A loop glutamate, gripped by several binder residues at once, marks this site on a PLD phosphodiesterase domain-containing protein from Aspergillus. The binder is a nanobody, numbered sequentially along its chain. Nothing here is measured: all structures and outcomes are computed.

Target sequence: MAYEEPSENTQGIIEKIRNIIKEEKAVIGQYQAGVGWEYSGEDISNETKALNKELDNDDFQVIKCNVLHLVNNGTIHNRTGHLLIIPLFGSANFGPDEPVLRYHHIIQTRTIYGQNLDLIIVALKKK

Starting nanobody: QVQLVESGGGLVQAGDSLTLSCAASGRTSSTFAMGWFRQHPGKEREFVASILLGPGRTYYADSVKGRFTISRDDVKNMVYLQMNSLKPEDTAVYYCAANTRNRGPRKAENYDYWGQGTQVTVSS

Computed backbone of the complex, before any changes:
């Protein structure tokens, strides 16, 4: 798809985000019943800004980067036509035999299946 | 501006059960999570159990899984710790704590309000 394997710098940032969540240093946003919450706080914001800088390229502009906790299955609305999905924790899939890859670009709205998932969702707009 | 009062501690024998209660008062509507921690003599407080008040999700230390249950009564503003199959190793001062910092529910540093503690002693 549009994004290939993450660079070493990008992988390092993703791992820092995992550690912030694992160490319970992230601010947990308002719980949306049956859905989940957004992770925030200064530590998360610093790393998502760094991630945005790494992901912006000649082909795509980063519109938004969200770090989310999903309690259950969820529809990931794809308003920009391009999303990059990065699983952090939990076992996420798009259906039987279709795992969410560690660096997964999608071009349509998809349902993500799994419980208690932590994900980075990057909205991209084609330049 | 959250006040917490524990009750239900005491002296019991190994294998017995106890229920600890935590009464919360004050401005409790902003509380993200409630938890139980314990402190063994000469050691730091350690995590026992917690509950996220929004989703109701519970968390347990490995040492108490299957034996302890955290629950709540939102009408009474109470949080409970049911402790079954008690062991001498469970002897500690047990603290109720409230987390209004909206951070993860298992780290003591994320809890900004604490009760006075209640002693649980489990004899052989």
């Amino acid at each position: 798809m549009a994004y290939e394997e993450p660079s070493e710098n990008t992988q390092g940032i993703i791992e820092k985000i995992r550690n912030i969540i694992k160490e319970e240093k992230a601010v947990i946003g308002q719980y949306q019943a049956g859905v989940g919450w957004e992770y925030s706080g200064e530590d998360i914001s610093n790393e998502t800004k760094a991630l945005n800088k790494e992901l912006d390229n000649d082909d795509f502009q980063v519109i938004k980067c969200n770090v989310l906790h999903l309690v259950n299955n969820g529809t990931i609305h794809n308003r920009t036509g391009h999303l990059l999905i990065i699983p952090l924790f939990g076992s996420a899939n798009f259906g039987p035999d279709e795992p969410v890859l560690r660096y997964h670009h999608i071009i349509q709205t998809r349902t993500i299946y799994g419980q208690n998932l932590d994900l980075i969702i990057v909205a991209l707009k084609k330049k | 501006q959250v006040q917490l009062v524990e009750s239900g501690g005491g002296l019991v024998q190994a294998g017995d059960s106890l229920t600890l209660s935590c009464a919360a008062s004050g401005r409790t509507s902003s509380t993200f999570a409630m938890g139980w921690f314990r402190q063994h003599p000469g050691k730091e407080r350690e995590f026992v159990a917690s509950i996220l008040l929004g989703p109701g999700r519970t968390y347990y230390a490995d040492s108490v899984k299957g034996r302890f249950t955290i629950s709540r009564d939102d009408v009474k503003n109470m949080v409970y710790l049911q402790m079954n199959s008690l062991k001498p190793e469970d002897t500690a001062v047990y603290y109720c704590a409230a987390n209004t910092r909206n951070r993860g529910p298992r780290k003591a540093e994320n809890y900004d309000y604490w009760g006075q503690g209640t002693q649980v002693t489990v004899s052989s």

That glutamate is the target's E24, held by the binder's CDR3 residues R106, K107 and N110. The binder's F32, in CDR1, rests on target I28, while CDR2 meets target Y31, W37 and N116. Mutations always refer to the binder.

Q: What do R103K and G104I do in CDR3?

A: They are predicted to impair binding severely, leaving no reliable pose. R103 hydrogen-bonds to the target's K25 backbone and lies against V27, while G104 grazes E24, A26 and I28. Lysine may miss that bond, or isoleucine may crowd the loop. The starting design stays.

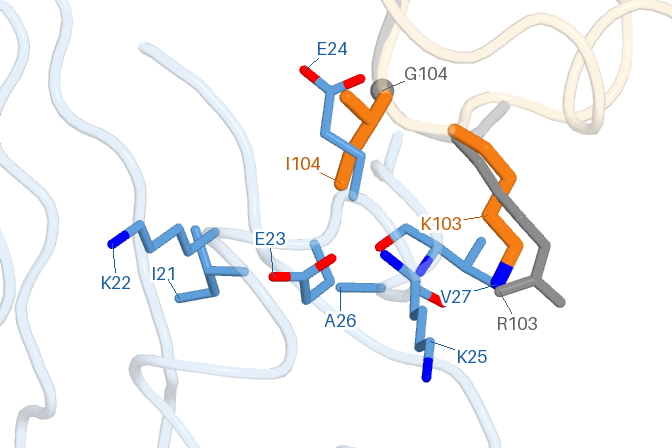
R103K and G104I laid onto the earlier pose near target I21 to V27, with old side chains gray, new ones orange and target residues blue. Each close-up shows one of several predicted models, with close polar atoms joined by dashes; the text counts only contacts that most of the models share.

Q: How does the starting design respond to N102R and R103L?

A: It is predicted to bind more tightly. R102 keeps the backbone pairing with target I28 and adds hydrogen bonds to the I28 and G29 backbone. L103 gives up the K25 bond but still covers V27, a natural partner for leucine, and the binder's G104 gains a backbone bond with E24. Either mutation could be responsible, and both enter the running best.

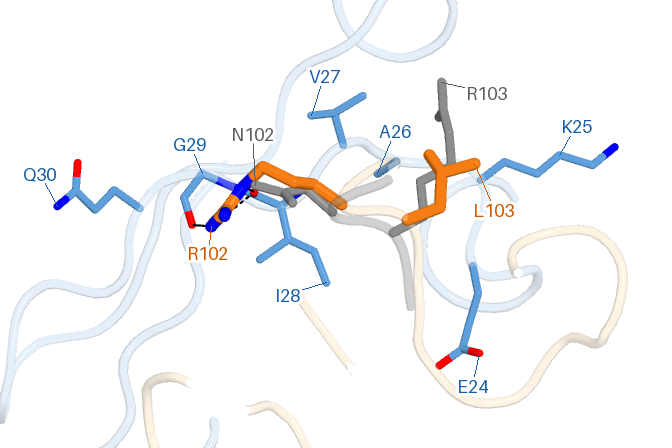
N102R and R103L beside target E24 to Q30.

Q: What happens in CDR2 with L52F and G54K?

A: The modelled interaction gets stronger. L52 touched target W37, whereas F52 spans W37 and I28, suggesting that the ring fills this hydrophobic patch better. K54 only brushes Y31, where glycine had no steady partner. The binder's R57 settles against W37 and loses a hydrogen bond to H69. Both mutations are carried forward, their separate effects unknown.

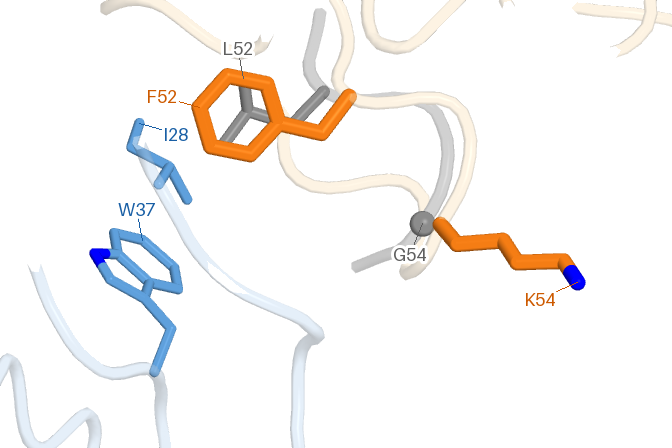
L52F and G54K with target I28 and W37.

Q: And F52W with G104R?

A: This variant scores far below the running best and cannot be placed with confidence. Tryptophan may be too large for the space by target I28 and W37, or arginine may not fit where glycine skirted E24. Neither is kept.

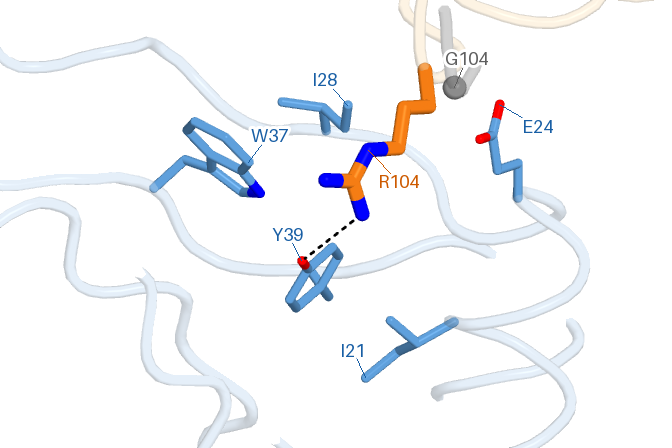
G104R among target I21, E24, I28, W37 and Y39.

Q: What comes of T31I in CDR1 and P55L in CDR2?

A: Predicted binding is essentially unchanged. Binder position 31 has no lasting target contact before or after. L55 extends proline's contact with target Y31 to A33 and W37, and the binder's K54 now leans on Y31. The added contact brings no evident gain, so the running best stands.

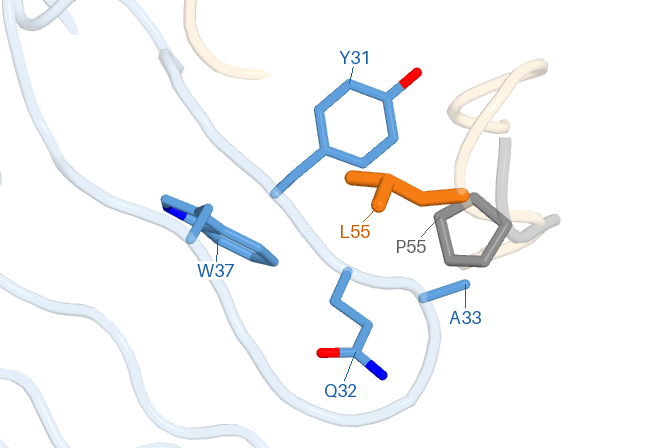
P55L beside target Y31, Q32, A33 and W37.

Q: How do R102F and L103I fare in CDR3?

A: The variant is predicted to bind far more weakly, with no dependable pose. Phenylalanine cannot donate side-chain hydrogen bonds to the target's I28 and G29 backbone, and isoleucine changes the shape facing V27. The pair is dropped.

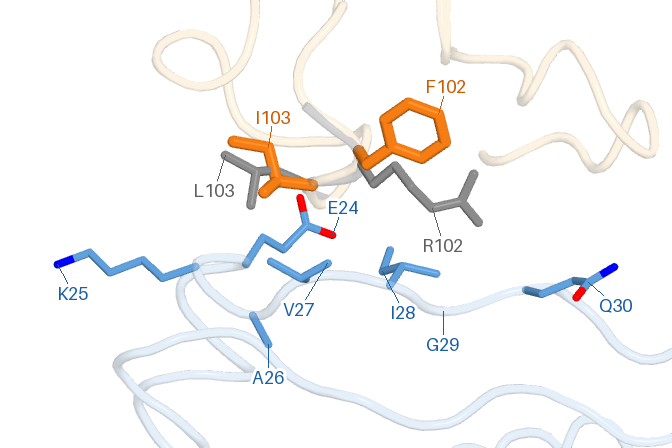
R102F and L103I along target E24 to Q30.

Q: What about R102G and L103V?

A: The modelled interaction gets much weaker, and its geometry is uncertain. Glycine removes the side chain reaching toward target I28 and G29 and may loosen CDR3, while valine offers V27 less surface. The running best is retained.

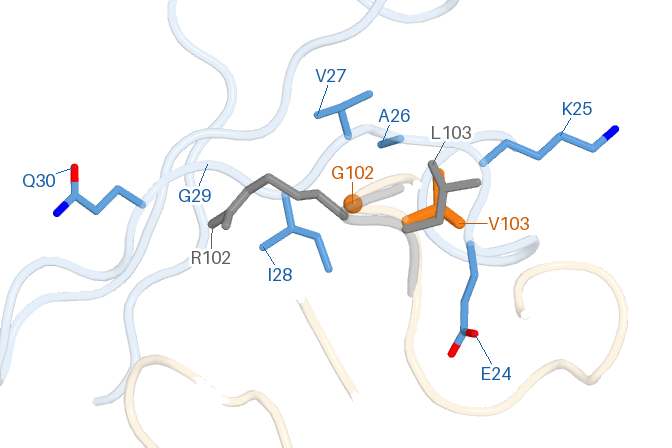
R102G and L103V facing target E24 to Q30.

Q: Where does F52S with G104R lead?

A: It scores far below the running best, without a credible pose. Serine removes the ring covering target I28 and W37. This variant shares G104R with the F52W variant, which casts suspicion on the arginine without isolating it. Both mutations are discarded.

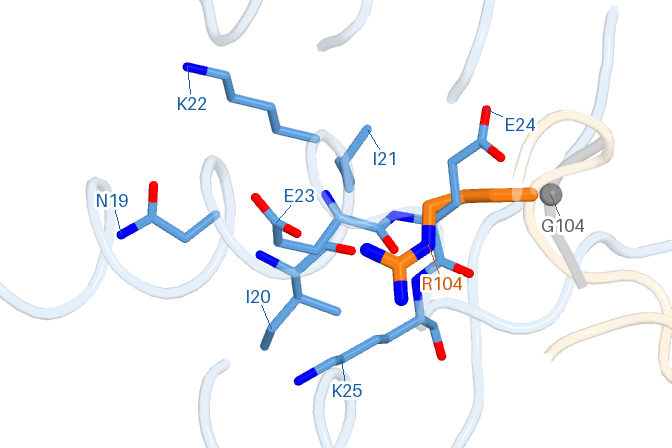
G104R laid onto the earlier pose beside target N19 to K25.

Q: What is the effect of R102G and P105D?

A: Together they are predicted to impair binding greatly, and no convincing pose emerges. Besides the loss of arginine near target I28 and G29, an acid replaces a rigid proline that skimmed E24. Charge repulsion and a floppier CDR3 are both plausible causes. Neither mutation stays.

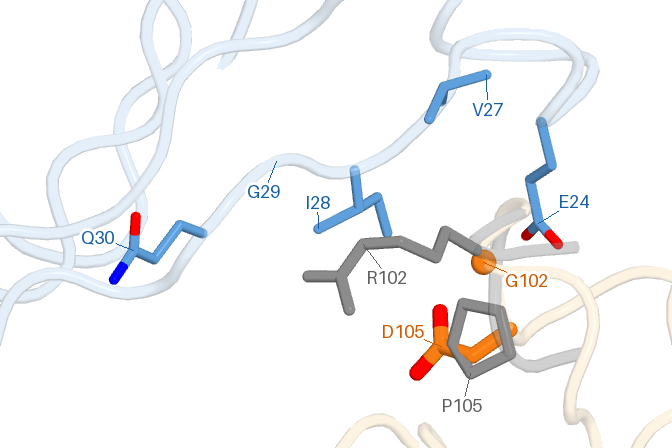
R102G and P105D with target E24 and V27 to Q30.

Q: How does CDR3 take L103Q and G104V?

A: This variant is predicted to bind much more weakly and has no trustworthy placement. Glutamine brings a polar group to target V27, and valine adds a branched side chain where glycine ran close to E24, A26 and I28. The running best is unchanged.

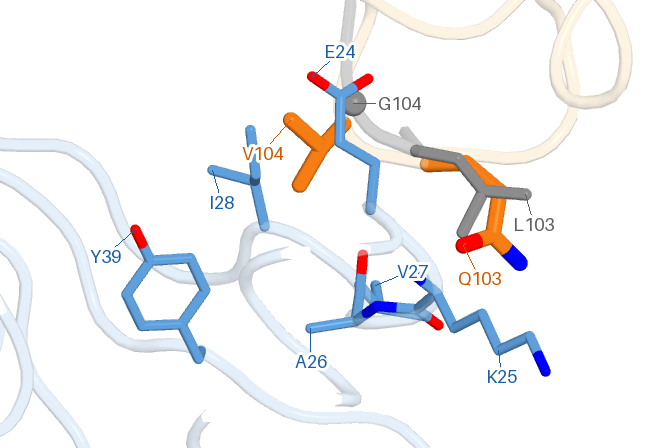
L103Q and G104V near target E24 to I28 and Y39.

Q: What follows from L103I and R106K?

A: The modelled interaction weakens sharply, although a pose survives. I103 still touches target V27. K106 keeps the backbone hydrogen bond and packing with E24 but loses arginine's salt bridge, and the binder's R57 leaves W37. The salt bridge may be the costly loss, which suggests that positive charge alone is not enough. The pair is set aside.

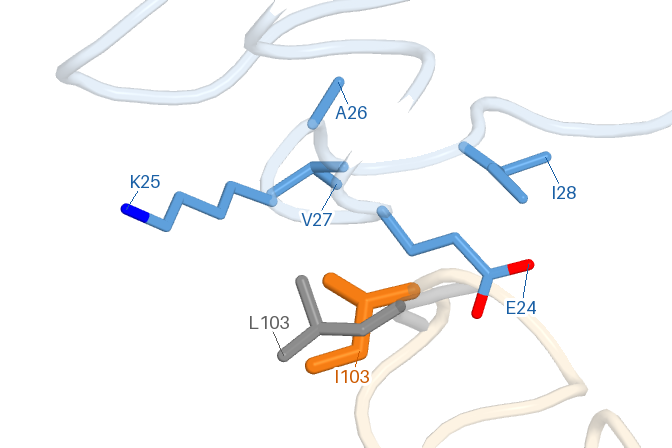
L103I next to target E24 to I28.

Q: And R102D with L103F?

A: The pair is predicted to impair binding heavily, with no pose that can be relied on. Aspartate cannot donate hydrogen bonds to the target's backbone carbonyls around I28 and G29, and phenylalanine may be too bulky at V27. Neither is adopted.

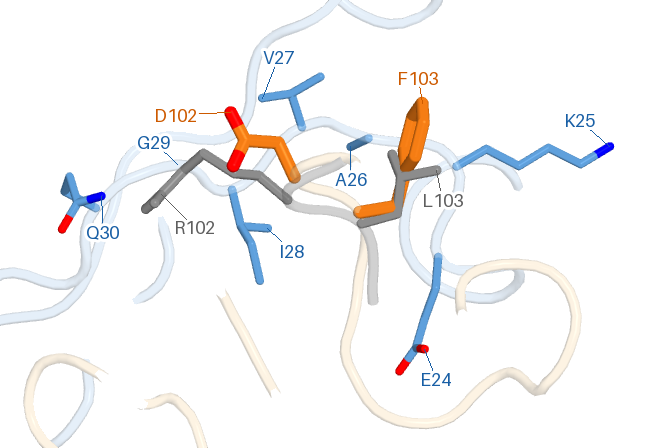
R102D and L103F alongside target E24 to Q30.

Q: What do P105T and N110D bring to CDR3?

A: The variant scores well below the running best, a large drop that leaves its position unresolved. N110 hydrogen-bonds to the target's E24 backbone, and aspartate swaps its amide for a negative charge near that glutamate. Threonine also removes the constraint of the proline bordering E24. Both are left behind.

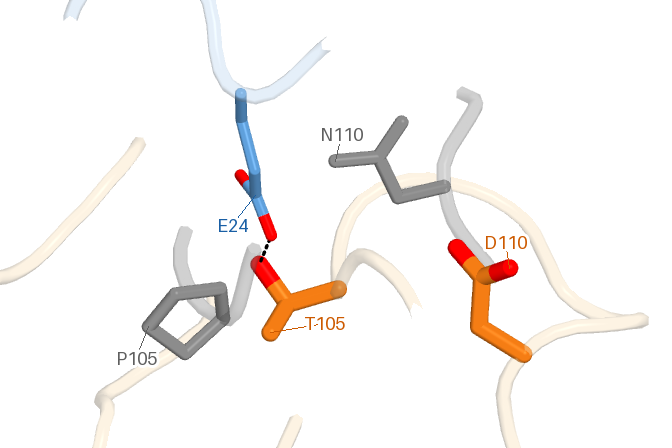
P105T and N110D around target E24.

Q: How do L103S and R106T compare?

A: They make the modelled interaction much weaker, though a pose remains. S103 no longer covers target V27 and only grazes E24, A26 and I28. T106 hydrogen-bonds to E24 but cannot form the salt bridge. The binder's R57 shifts from W37 toward H69 and N116. The new contacts apparently fail to repay the losses, and the running best holds.

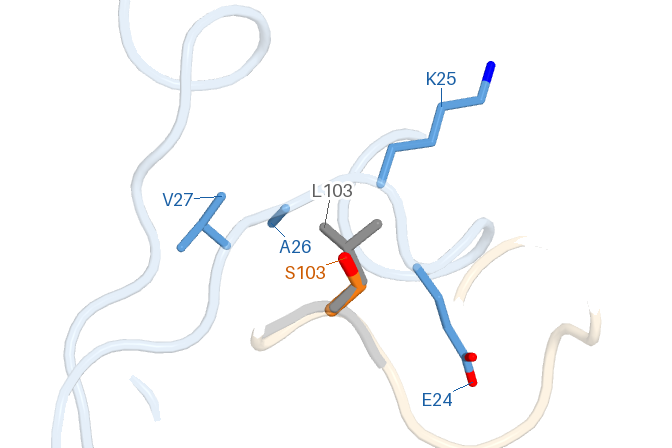
L103S beside target E24 to V27.

Q: What results from G104R and N110G?

A: The variant is predicted to bind far more weakly, with no well-defined pose. Arginine adds bulk where glycine passed close to the target loop, and G110 lacks the amide that could bond to the E24 backbone. Neither is carried forward.

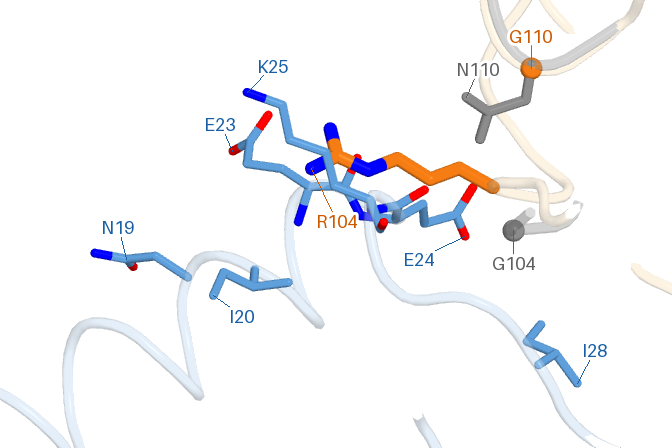
G104R and N110G laid onto the earlier pose near target N19, I20, E23 to K25 and I28.

The best design overall carries L52F, G54K, N102R and R103L. It scores far above the starting nanobody, though its predicted interface is only moderately certain.

Final nanobody: QVQLVESGGGLVQAGDSLTLSCAASGRTSSTFAMGWFRQHPGKEREFVASIFLKPGRTYYADSVKGRFTISRDDVKNMVYLQMNSLKPEDTAVYYCAANTRRLGPRKAENYDYWGQGTQVTVSS

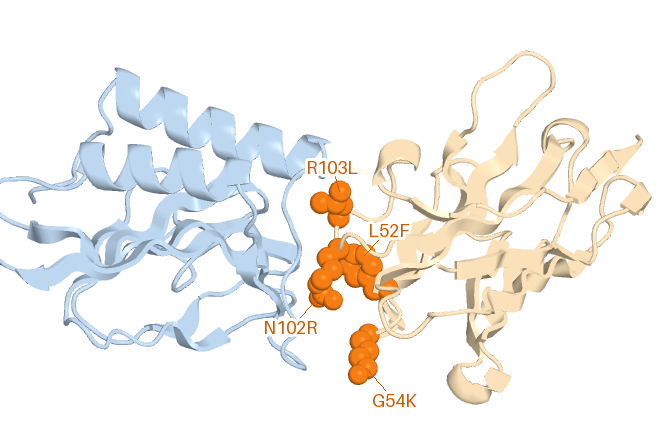
The whole final complex, with the target pale blue, the binder pale orange and side chains that differ from the start as orange spheres.

Q: What does this target want from a binder?

A: The predictions favor a CDR3 that follows the target's E24 to G29 loop closely. Binder R106 supplies the salt bridge to E24, supported by K107 against E23 and E24 and by N110 at the E24 backbone. Position 102 suits a long hydrogen-bond donor, arginine, at the I28 and G29 backbone, and position 103 suits leucine against V27. Phenylalanines at 32 and 52 cover I28, with F52 also reaching W37, while P55 meets Y31 and R57 joins W37 and N116.

The predictions argue against replacing G104 with anything bulky, giving up arginine at 102 or 106, or placing acids near E24. Extra hydrophobic bulk at 31 and 55 shows no benefit. Because every mutation came with a partner, these preferences for single positions remain inferences.